Nanobody edits against a HalOD1 output domain-containing protein

The target was a HalOD1 output domain-containing protein from Haloarculaceae.

Target sequence: MEHPKTLATSAEFVESVSPLEFDTESESFRATYHSGHDSTSLAVIAVVATALDREPQNLTPLQSVIEVDALDILMGSSTGPSNCDRISFAYHGFELTVTNEGVIKATSSRE

Starting nanobody, numbered sequentially along the chain: EVQLVESGGGVVQPGGSLRLSCAASGSISSSNYTAWYRQAPGKQRELVALIDDFGGTKSADSVKGRFTISRVNAKDTVYLQMNSLRPEDTALYYCYMFESTPDGNFHYWGQGTLVTVSS

Computed backbone of the complex, before any changes:
């Protein structure tokens, strides 16, 4: 078992988002992206849309659950020393964690 | 449940400094971040600076090198040190706090404190 679920759909509208990998033990999806090249907000949308097998426009608007400009600045490429490590938030039944190294993890928060 | 109270706004000459404070009433124990936003007359509200749970900070390009956000964790107080103020920094400044818990996301806004930079 190499990859539990890998869909390229999310990577197509956000250039740097990696294929989505699923870890059955933690019940979480994981992908990477280039935060200096791509918007963190769009990368999150791509990950969640892929994990749910939904079109991005059919998701709850991300701006309704988190200030997207804060997310993009917090996780975006730093022009100086970066002290921001990660942010977590609830979205579409996942606990999303985004790191300053361009990792997005979506863990199911159900049950 | 949480209320944010800003203070420290006022009138200052160009090149001057101000320090804004944001005090939280209530308990925040989950992962969160705190930010300062501002809104000038006729403009959309914009992010100025933010600080995360681990003390990491970022600022908008328009204020980089001039504004510094900081926090005293024991007091639940966040500061915005504003140096080298310019007339274009004139705005209503809002404190914002984001909290994510197992019960959901929570957003807290202060009422704002006015900063006027004029000669």
């Amino acid at each position: 078992m190499e990859h539990p679920k890998t869909l390229a759909t999310s990577a197509e509208f956000v250039e740097s988002v990696s294929p989505l990998e699923f870890d059955t033990e933690s019940e979480s999806f994981r992908a990477t992206y280039h935060s200096g090249h791509d918007s963190t907000s769009l990368a999150v949308i791509a990950v969640v849309a892929t994990a749910l097998d939904r079109e991005p426009q059919n998701l709850t608007p991300l701006q309704s659950v988190i200030e997207v400009d804060a997310l993009d600045i917090l996780m975006g490429s730093s022009t100086g020393p970066s002290n921001c490590d990660r942010i977590s938030f609830a979205y579409h039944g996942f606990e999303l964690t985004v790191t300053n190294e361009g990792v997005i993890k979506a863990t199911s928060s159900r049950e | 449940e949480v209320q944010l109270v800003e203070s420290g706004g006022g009138v200052v000459q160009p090149g001057g400094s101000l320090r804004l404070s944001c005090a939280a009433s209530g308990s925040i124990s989950s992962s969160n971040y705190t930010a300062w936003y501002r809104q000038a007359p006729g403009k959309q509200r914009e992010l100025v600076a933010l600080i995360d749970d681990f003390g990491g900070t970022k600022s908008a390009d328009s204020v980089k090198g001039r504004f510094t956000i900081s926090r005293v964790n024991a007091k639940d107080t966040v500061y915005l040190q504003m140096n080298s103020l310019r007339p274009e920094d004139t705005a209503l400044y809002y404190c914002y706090m984001f909290e994510s818990t197992p019960d959901g996301n929570f957003h807290y806004w202060g009422q704002g404190t006015l900063v006027t930079v004029s000669s």

All structures and binding changes described here were predicted by computer, and none was measured in the lab.

The first design carried N105H in the binder's CDR3, where Asn105 hydrogen-bonded to the backbone of target Val65 and Ala90 and rested against Ala90. The edit was expected to weaken binding severely. No reliable complex emerged, and the starting design stayed. The small amide bridged separate stretches of target backbone, a geometry that an imidazole ring probably could not reproduce.

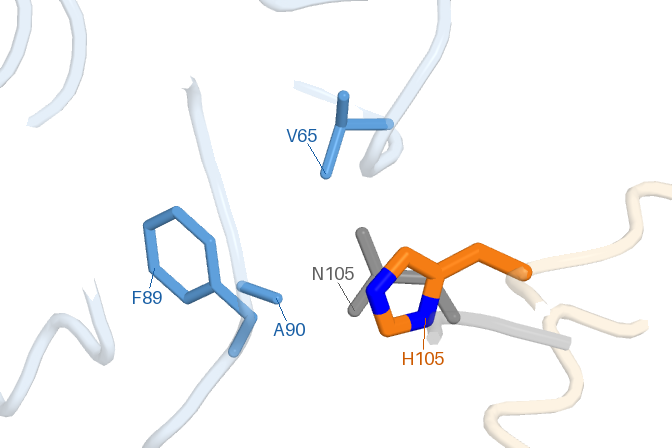
N105H beside target Val65, Phe89 and Ala90, with the old side chain in gray, the new one in orange and target residues in blue. Here and below, any dashes link polar atoms that lie close in one sampled model; a bond that most other predictions lack is treated as absent in the text.

G56A added a methyl group in CDR2, where Gly56 grazed target Asn83 and Cys84. Neither the variant nor the best design so far was predicted to be the better binder, so the edit was dropped. Ala56 only brushed target Ser82 and Asn83, while binder Leu47 lost contact with Asp69 and Lys58 with Cys84. This position seemed too peripheral for a methyl to matter.

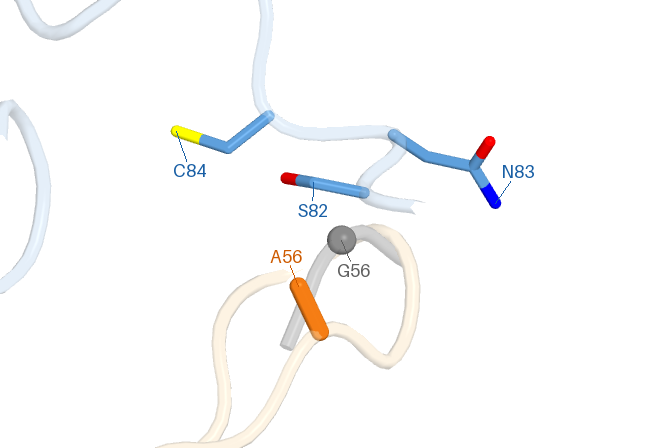
G56A with target Ser82, Asn83 and Cys84.

L50P+D52N+T57I+N105S changed CDR2 and CDR3 together. Binder Leu50 had lain against the target's helical Ala70 and Leu74, Asp52 against Cys84, and Thr57 loosely near Asn83 and Cys84, while Asn105 held its backbone bonds. The predicted interaction suffered, and the edits were discarded. The variant had no dependable placement. Proline may have distorted the binder's strand, or serine may have fallen short of the target backbone, but the effects could not be separated.

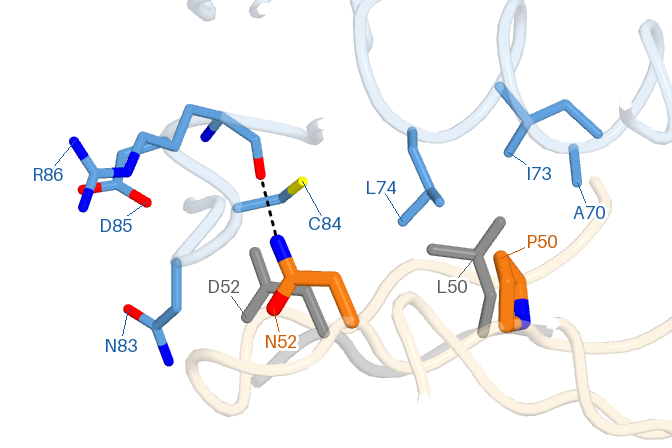
D52N and L50P with target Ala70, Ile73, Leu74 and Asn83 through Arg86.

F98Y put a hydroxyl on the CDR3 ring that sat against target Ile66 and Phe89. It was expected to weaken binding greatly and was not kept. With no trustworthy complex to inspect, the likeliest explanation was a snug hydrophobic site, suited to phenylalanine and lacking room or a partner for a polar tip.

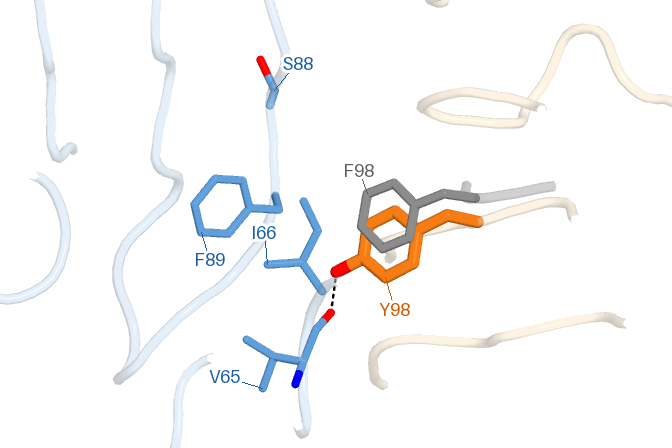
F98Y with target Val65, Ile66, Ser88 and Phe89.

F54L altered a CDR2 residue that had no consistent contact with the target. The prediction could not separate the variant from the best design so far, and Phe54 stayed. Leu54 skimmed target Asp85 and Arg86, and binder Asp53 gained a salt bridge to Arg86. A charge pair at the rim, where water competes for both partners, probably added little.

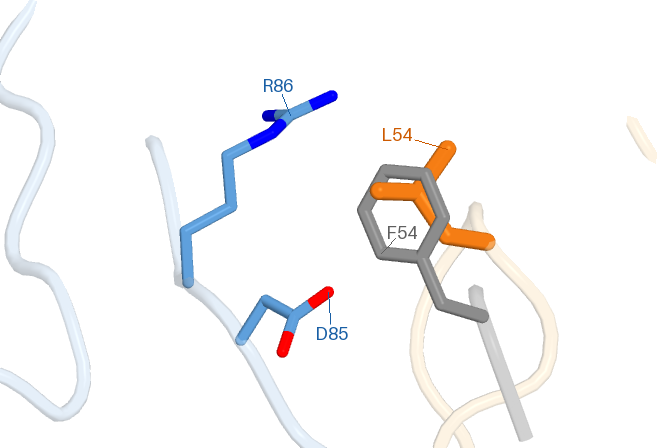
F54L with target Asp85 and Arg86.

Next came D52W+F98M+S100T+H107F. Binder Asp52 had touched target Cys84, and Phe98 had touched Ile66 and Phe89. Ser100 had met Phe89 and bonded to the backbone of Ala90, and His107 had bonded to the backbone of Val65. The modelled interaction suffered badly, and the set was rejected. No credible binding mode remained. Tryptophan's bulk, the loss of the ring at 98 or the loss of histidine's hydrogen bond could each have contributed.

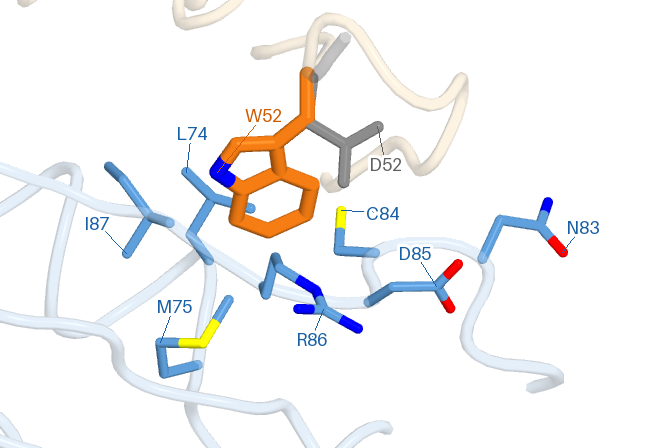
D52W, with the variant laid onto the earlier design's pose, beside target Leu74, Met75 and Asn83 through Ile87.

S100F replaced the small CDR3 serine that touched target Phe89 and hydrogen-bonded to the backbone of Ala90. The edit was expected to improve binding, and the variant became the best design so far. Phe100 spread across the strand residues Ser88, Phe89, Ala90 and Glu95, and binder Asn32 gained contact with Ile87. Covering this sheet surface with a broad ring apparently outweighed the lost hydrogen bond.

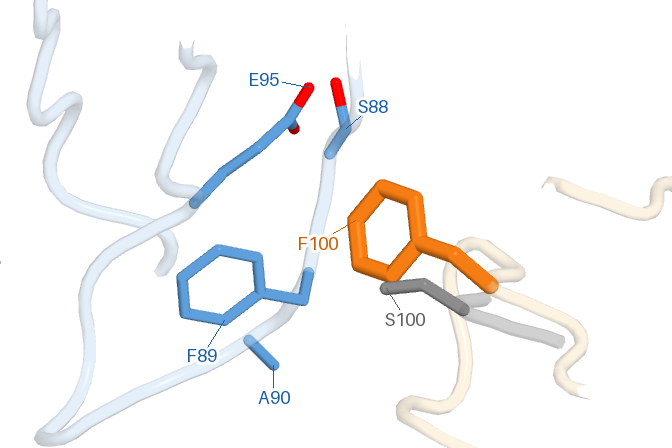
S100F with target Ser88, Phe89, Ala90 and Glu95.

L50F enlarged the CDR2 residue lying against target Ala70 and Leu74. Of the two, the best design so far was the better predicted binder, so Leu50 stayed. Phe50 reached the same partners, and binder Lys58 gained a hydrogen bond to Ser78. However, binder Asn32 lost contact with Ile87, Tyr37 with Glu67, and Leu47 with Ala70. The ring probably took up too much room against the helix and displaced its neighbors.

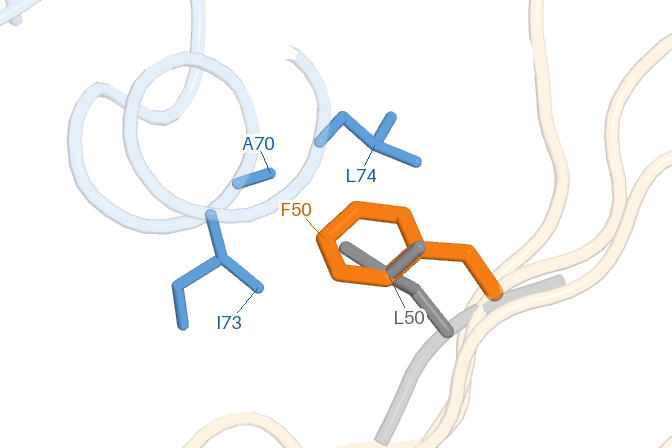
L50F with target Ala70, Ile73 and Leu74.

N105Y returned to the binder asparagine that linked the backbone of target Val65 and Ala90. The computed interaction suffered heavily, and the edit was dropped. As with histidine, no convincing complex formed, which strengthened the inference that this site depended on the particular reach and bonding pattern of asparagine.

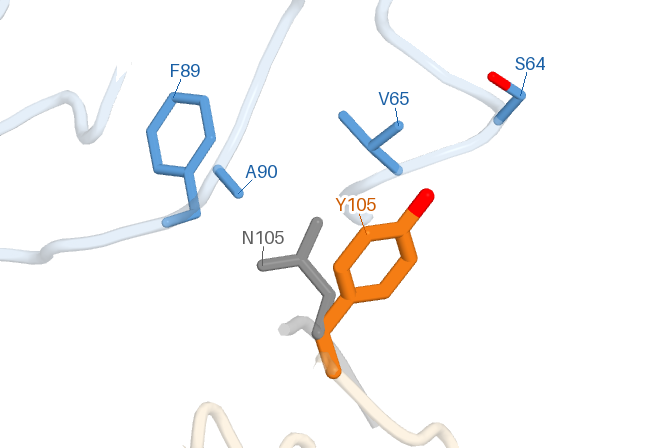
N105Y with target Ser64, Val65, Phe89 and Ala90.

Y96R placed a positive charge at the base of CDR3, where Tyr96 leaned on target Glu67. It was expected to weaken binding sharply and was not carried forward. The variant could not be placed reliably, so no contacts explained the result. A salt bridge might have seemed plausible, but the long, charged side chain may have fitted poorly among the binder's own residues.

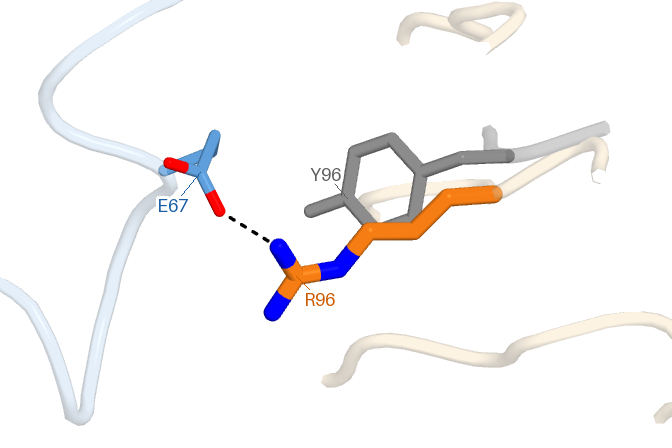
Y96R with target Glu67.

Y33F+Y96F+F100L+N105H involved CDR1 and CDR3. Binder Tyr33 had contacted target Ala70, Leu74 and Ile87, and Tyr96 had contacted Glu67. Phe100 had covered Ser88 to Ala90 and Glu95, and Asn105 had bonded to the Val65 and Ala90 backbone. The best design so far was by far the better predicted binder and was retained. The variant had no well-defined pose. N105H had done similar damage alone, so the result said little about its companions.

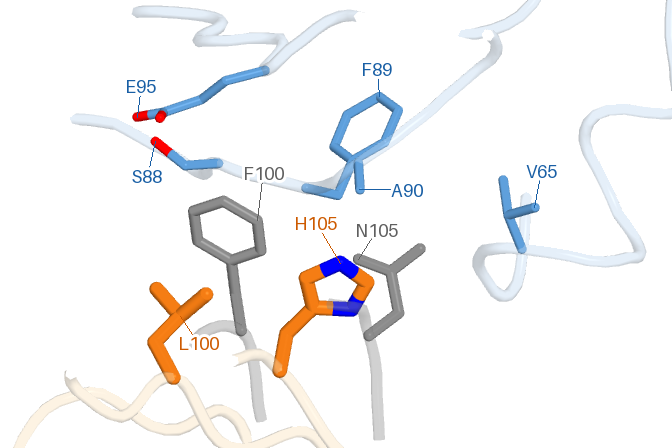
N105H and F100L, with the variant laid onto the earlier design's pose, beside target Val65, Ser88, Phe89, Ala90 and Glu95.

In N32S+Y33F+K58L+N105M, binder Asn32 had touched target Ile87 and bonded to the backbone of Ser88. Lys58 had run along Ile73, Thr79 and Ser82 and bonded to the backbone of Gly76. Tyr33 had its hydrophobic contacts and Asn105 its backbone bridge. The predicted interaction suffered greatly, and none of the edits was kept. The complex was again too uncertain to read. Several backbone-binding groups had been changed at once, with Asn105 a likely but unproven cause.

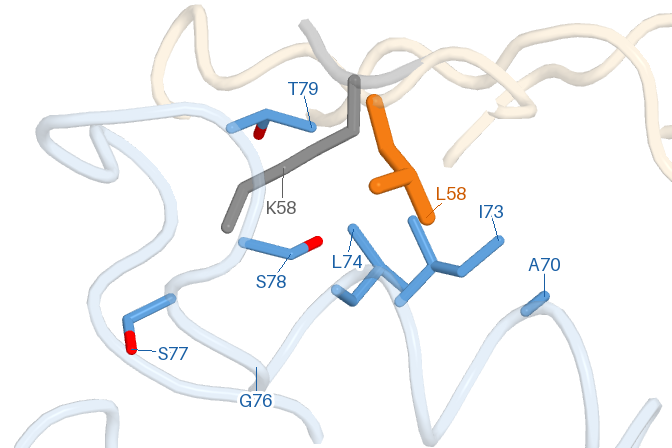
K58L, with the variant laid onto the earlier design's pose, beside target Ala70, Ile73, Leu74 and Gly76 through Thr79.

K58N alone shortened the CDR2 lysine that touched target Ile73, Thr79 and Ser82 and bonded to the Gly76 backbone. It was expected to leave binding about as it was, and Lys58 stayed. Asn58 bonded to the backbone of Ile73 instead. This edge of the site seemed to accept either polar side chain without needing the positive charge.

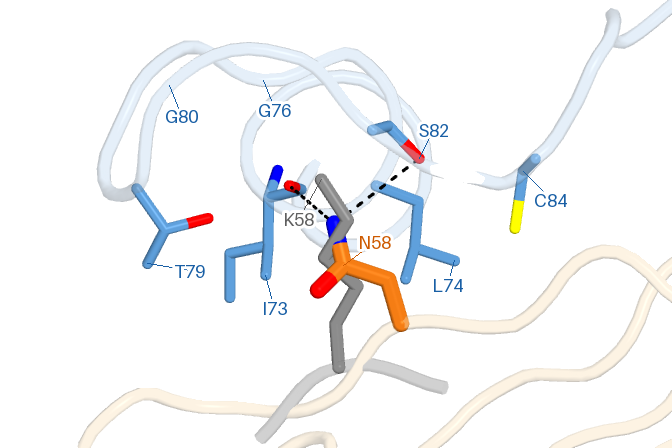
K58N with target Ile73, Leu74, Gly76, Thr79, Gly80, Ser82 and Cys84.

L50I+Y96T+F100Y+H107L altered binder Leu50 on target Ala70 and Leu74, Tyr96 on Glu67, Phe100 on the sheet, and His107 at the Val65 backbone. Neither design came out ahead in the prediction, and the set was left behind. Ile50 and Tyr100 kept the old partners, with Tyr100 adding a hydrogen bond to Glu95. Thr96 lost touch with Glu67, but Leu107 and framework Trp109 reached it, and Tyr37 gained contact with Asp69. Asn105 lost its bond to Val65. Gains and losses may have cancelled, although a ring at 96 was evidently dispensable in this combination.

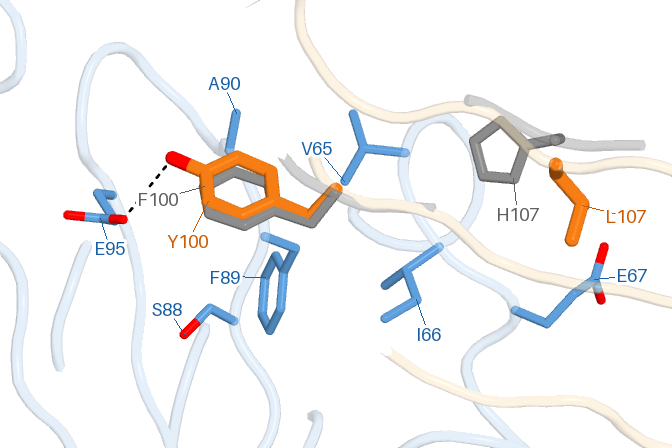
F100Y and H107L with target Val65, Ile66, Glu67, Ser88, Phe89, Ala90 and Glu95.

Y33F alone removed the hydroxyl from the CDR1 ring lying against target Ala70, Leu74 and Ile87. The modelled interaction benefited, and this became the best design so far. Phe33 kept the same partners, while binder Tyr37 lost contact with Glu67, Leu47 with Ala70, and Lys58 with Ser82. The contacts therefore did not explain the gain. A plain phenyl ring was probably easier to bury in this nonpolar patch.

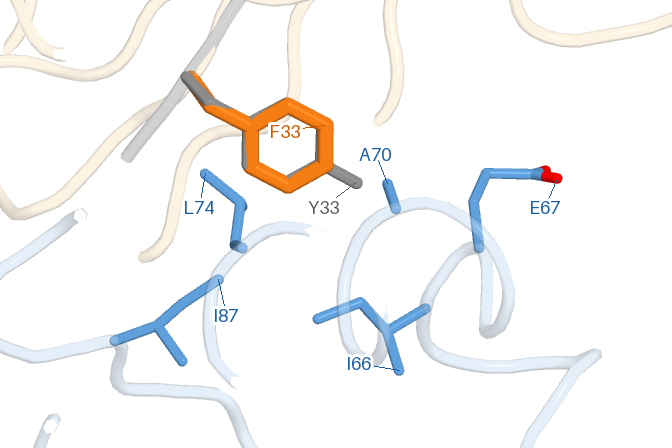
Y33F with target Ile66, Glu67, Ala70, Leu74 and Ile87.

S31A+G55D+G56N+H107Q changed Ser31 in CDR1 and Gly55 and Gly56 in CDR2, none in steady contact with the target, along with His107, which bonded to the backbone of target Val65. The set was expected to improve binding and was adopted. Gln107 bonded to the backbone of both Ser64 and Val65 and nestled against Val65. Ala31 and Asp55 made no lasting contact, and Asn56 only grazed Ser82 to Cys84. Binder Phe33 gained Ile66, Tyr37 regained Glu67, and Tyr96 bonded to the Glu67 backbone, while Asn105 gave up its bond to Val65. Glutamine's flexible amide was a plausible source of the gain, but no variant isolated it.

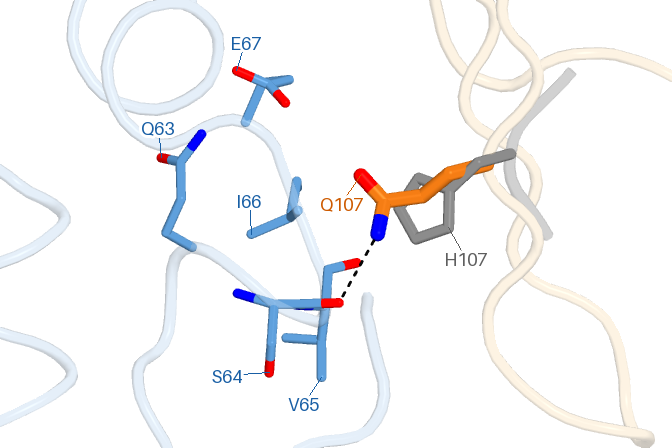
H107Q with target Gln63, Ser64, Val65, Ile66 and Glu67.

That variant was the best overall, carrying S31A+Y33F+G55D+G56N+S100F+H107Q. It was predicted to bind far better than the start, with a confidently modelled interface.

Final sequence: EVQLVESGGGVVQPGGSLRLSCAASGSISSANFTAWYRQAPGKQRELVALIDDFDNTKSADSVKGRFTISRVNAKDTVYLQMNSLRPEDTALYYCYMFEFTPDGNFQYWGQGTLVTVSS

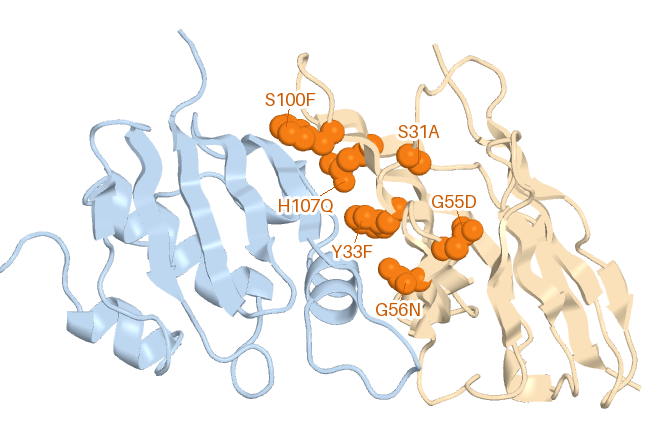
The whole final complex, with the target in pale blue, the binder in pale orange and side chains that differ from the start as orange spheres.

Overall, the predictions favored close hydrophobic cover of the target's helix and neighboring strand. Binder Phe33 and Phe98 served the patch formed by target Ile66, Ala70, Leu74, Ile87 and Phe89, and both did better without a hydroxyl. Position 50 suited a medium aliphatic side chain against Ala70, Ile73 and Leu74. Position 100 favored an aromatic ring over Ser88 to Ala90 and Glu95, with tyrosine tolerated in combination.

The predictions also favored amides facing exposed target backbone: Asn105 at Ala90 and, less certainly, Gln107 at Ser64 and Val65. The target's acidic Glu67 and Asp69 were met by binder Tyr37 and Tyr96, with framework Arg45 forming a salt bridge to Glu67 and Trp109 resting against it. Single edits at 54, 56 and 58 made little difference. The changes to avoid were tyrosine at 98, arginine at 96, phenylalanine at 50 and, above all, replacing Asn105, since every design that did so was predicted to bind more weakly.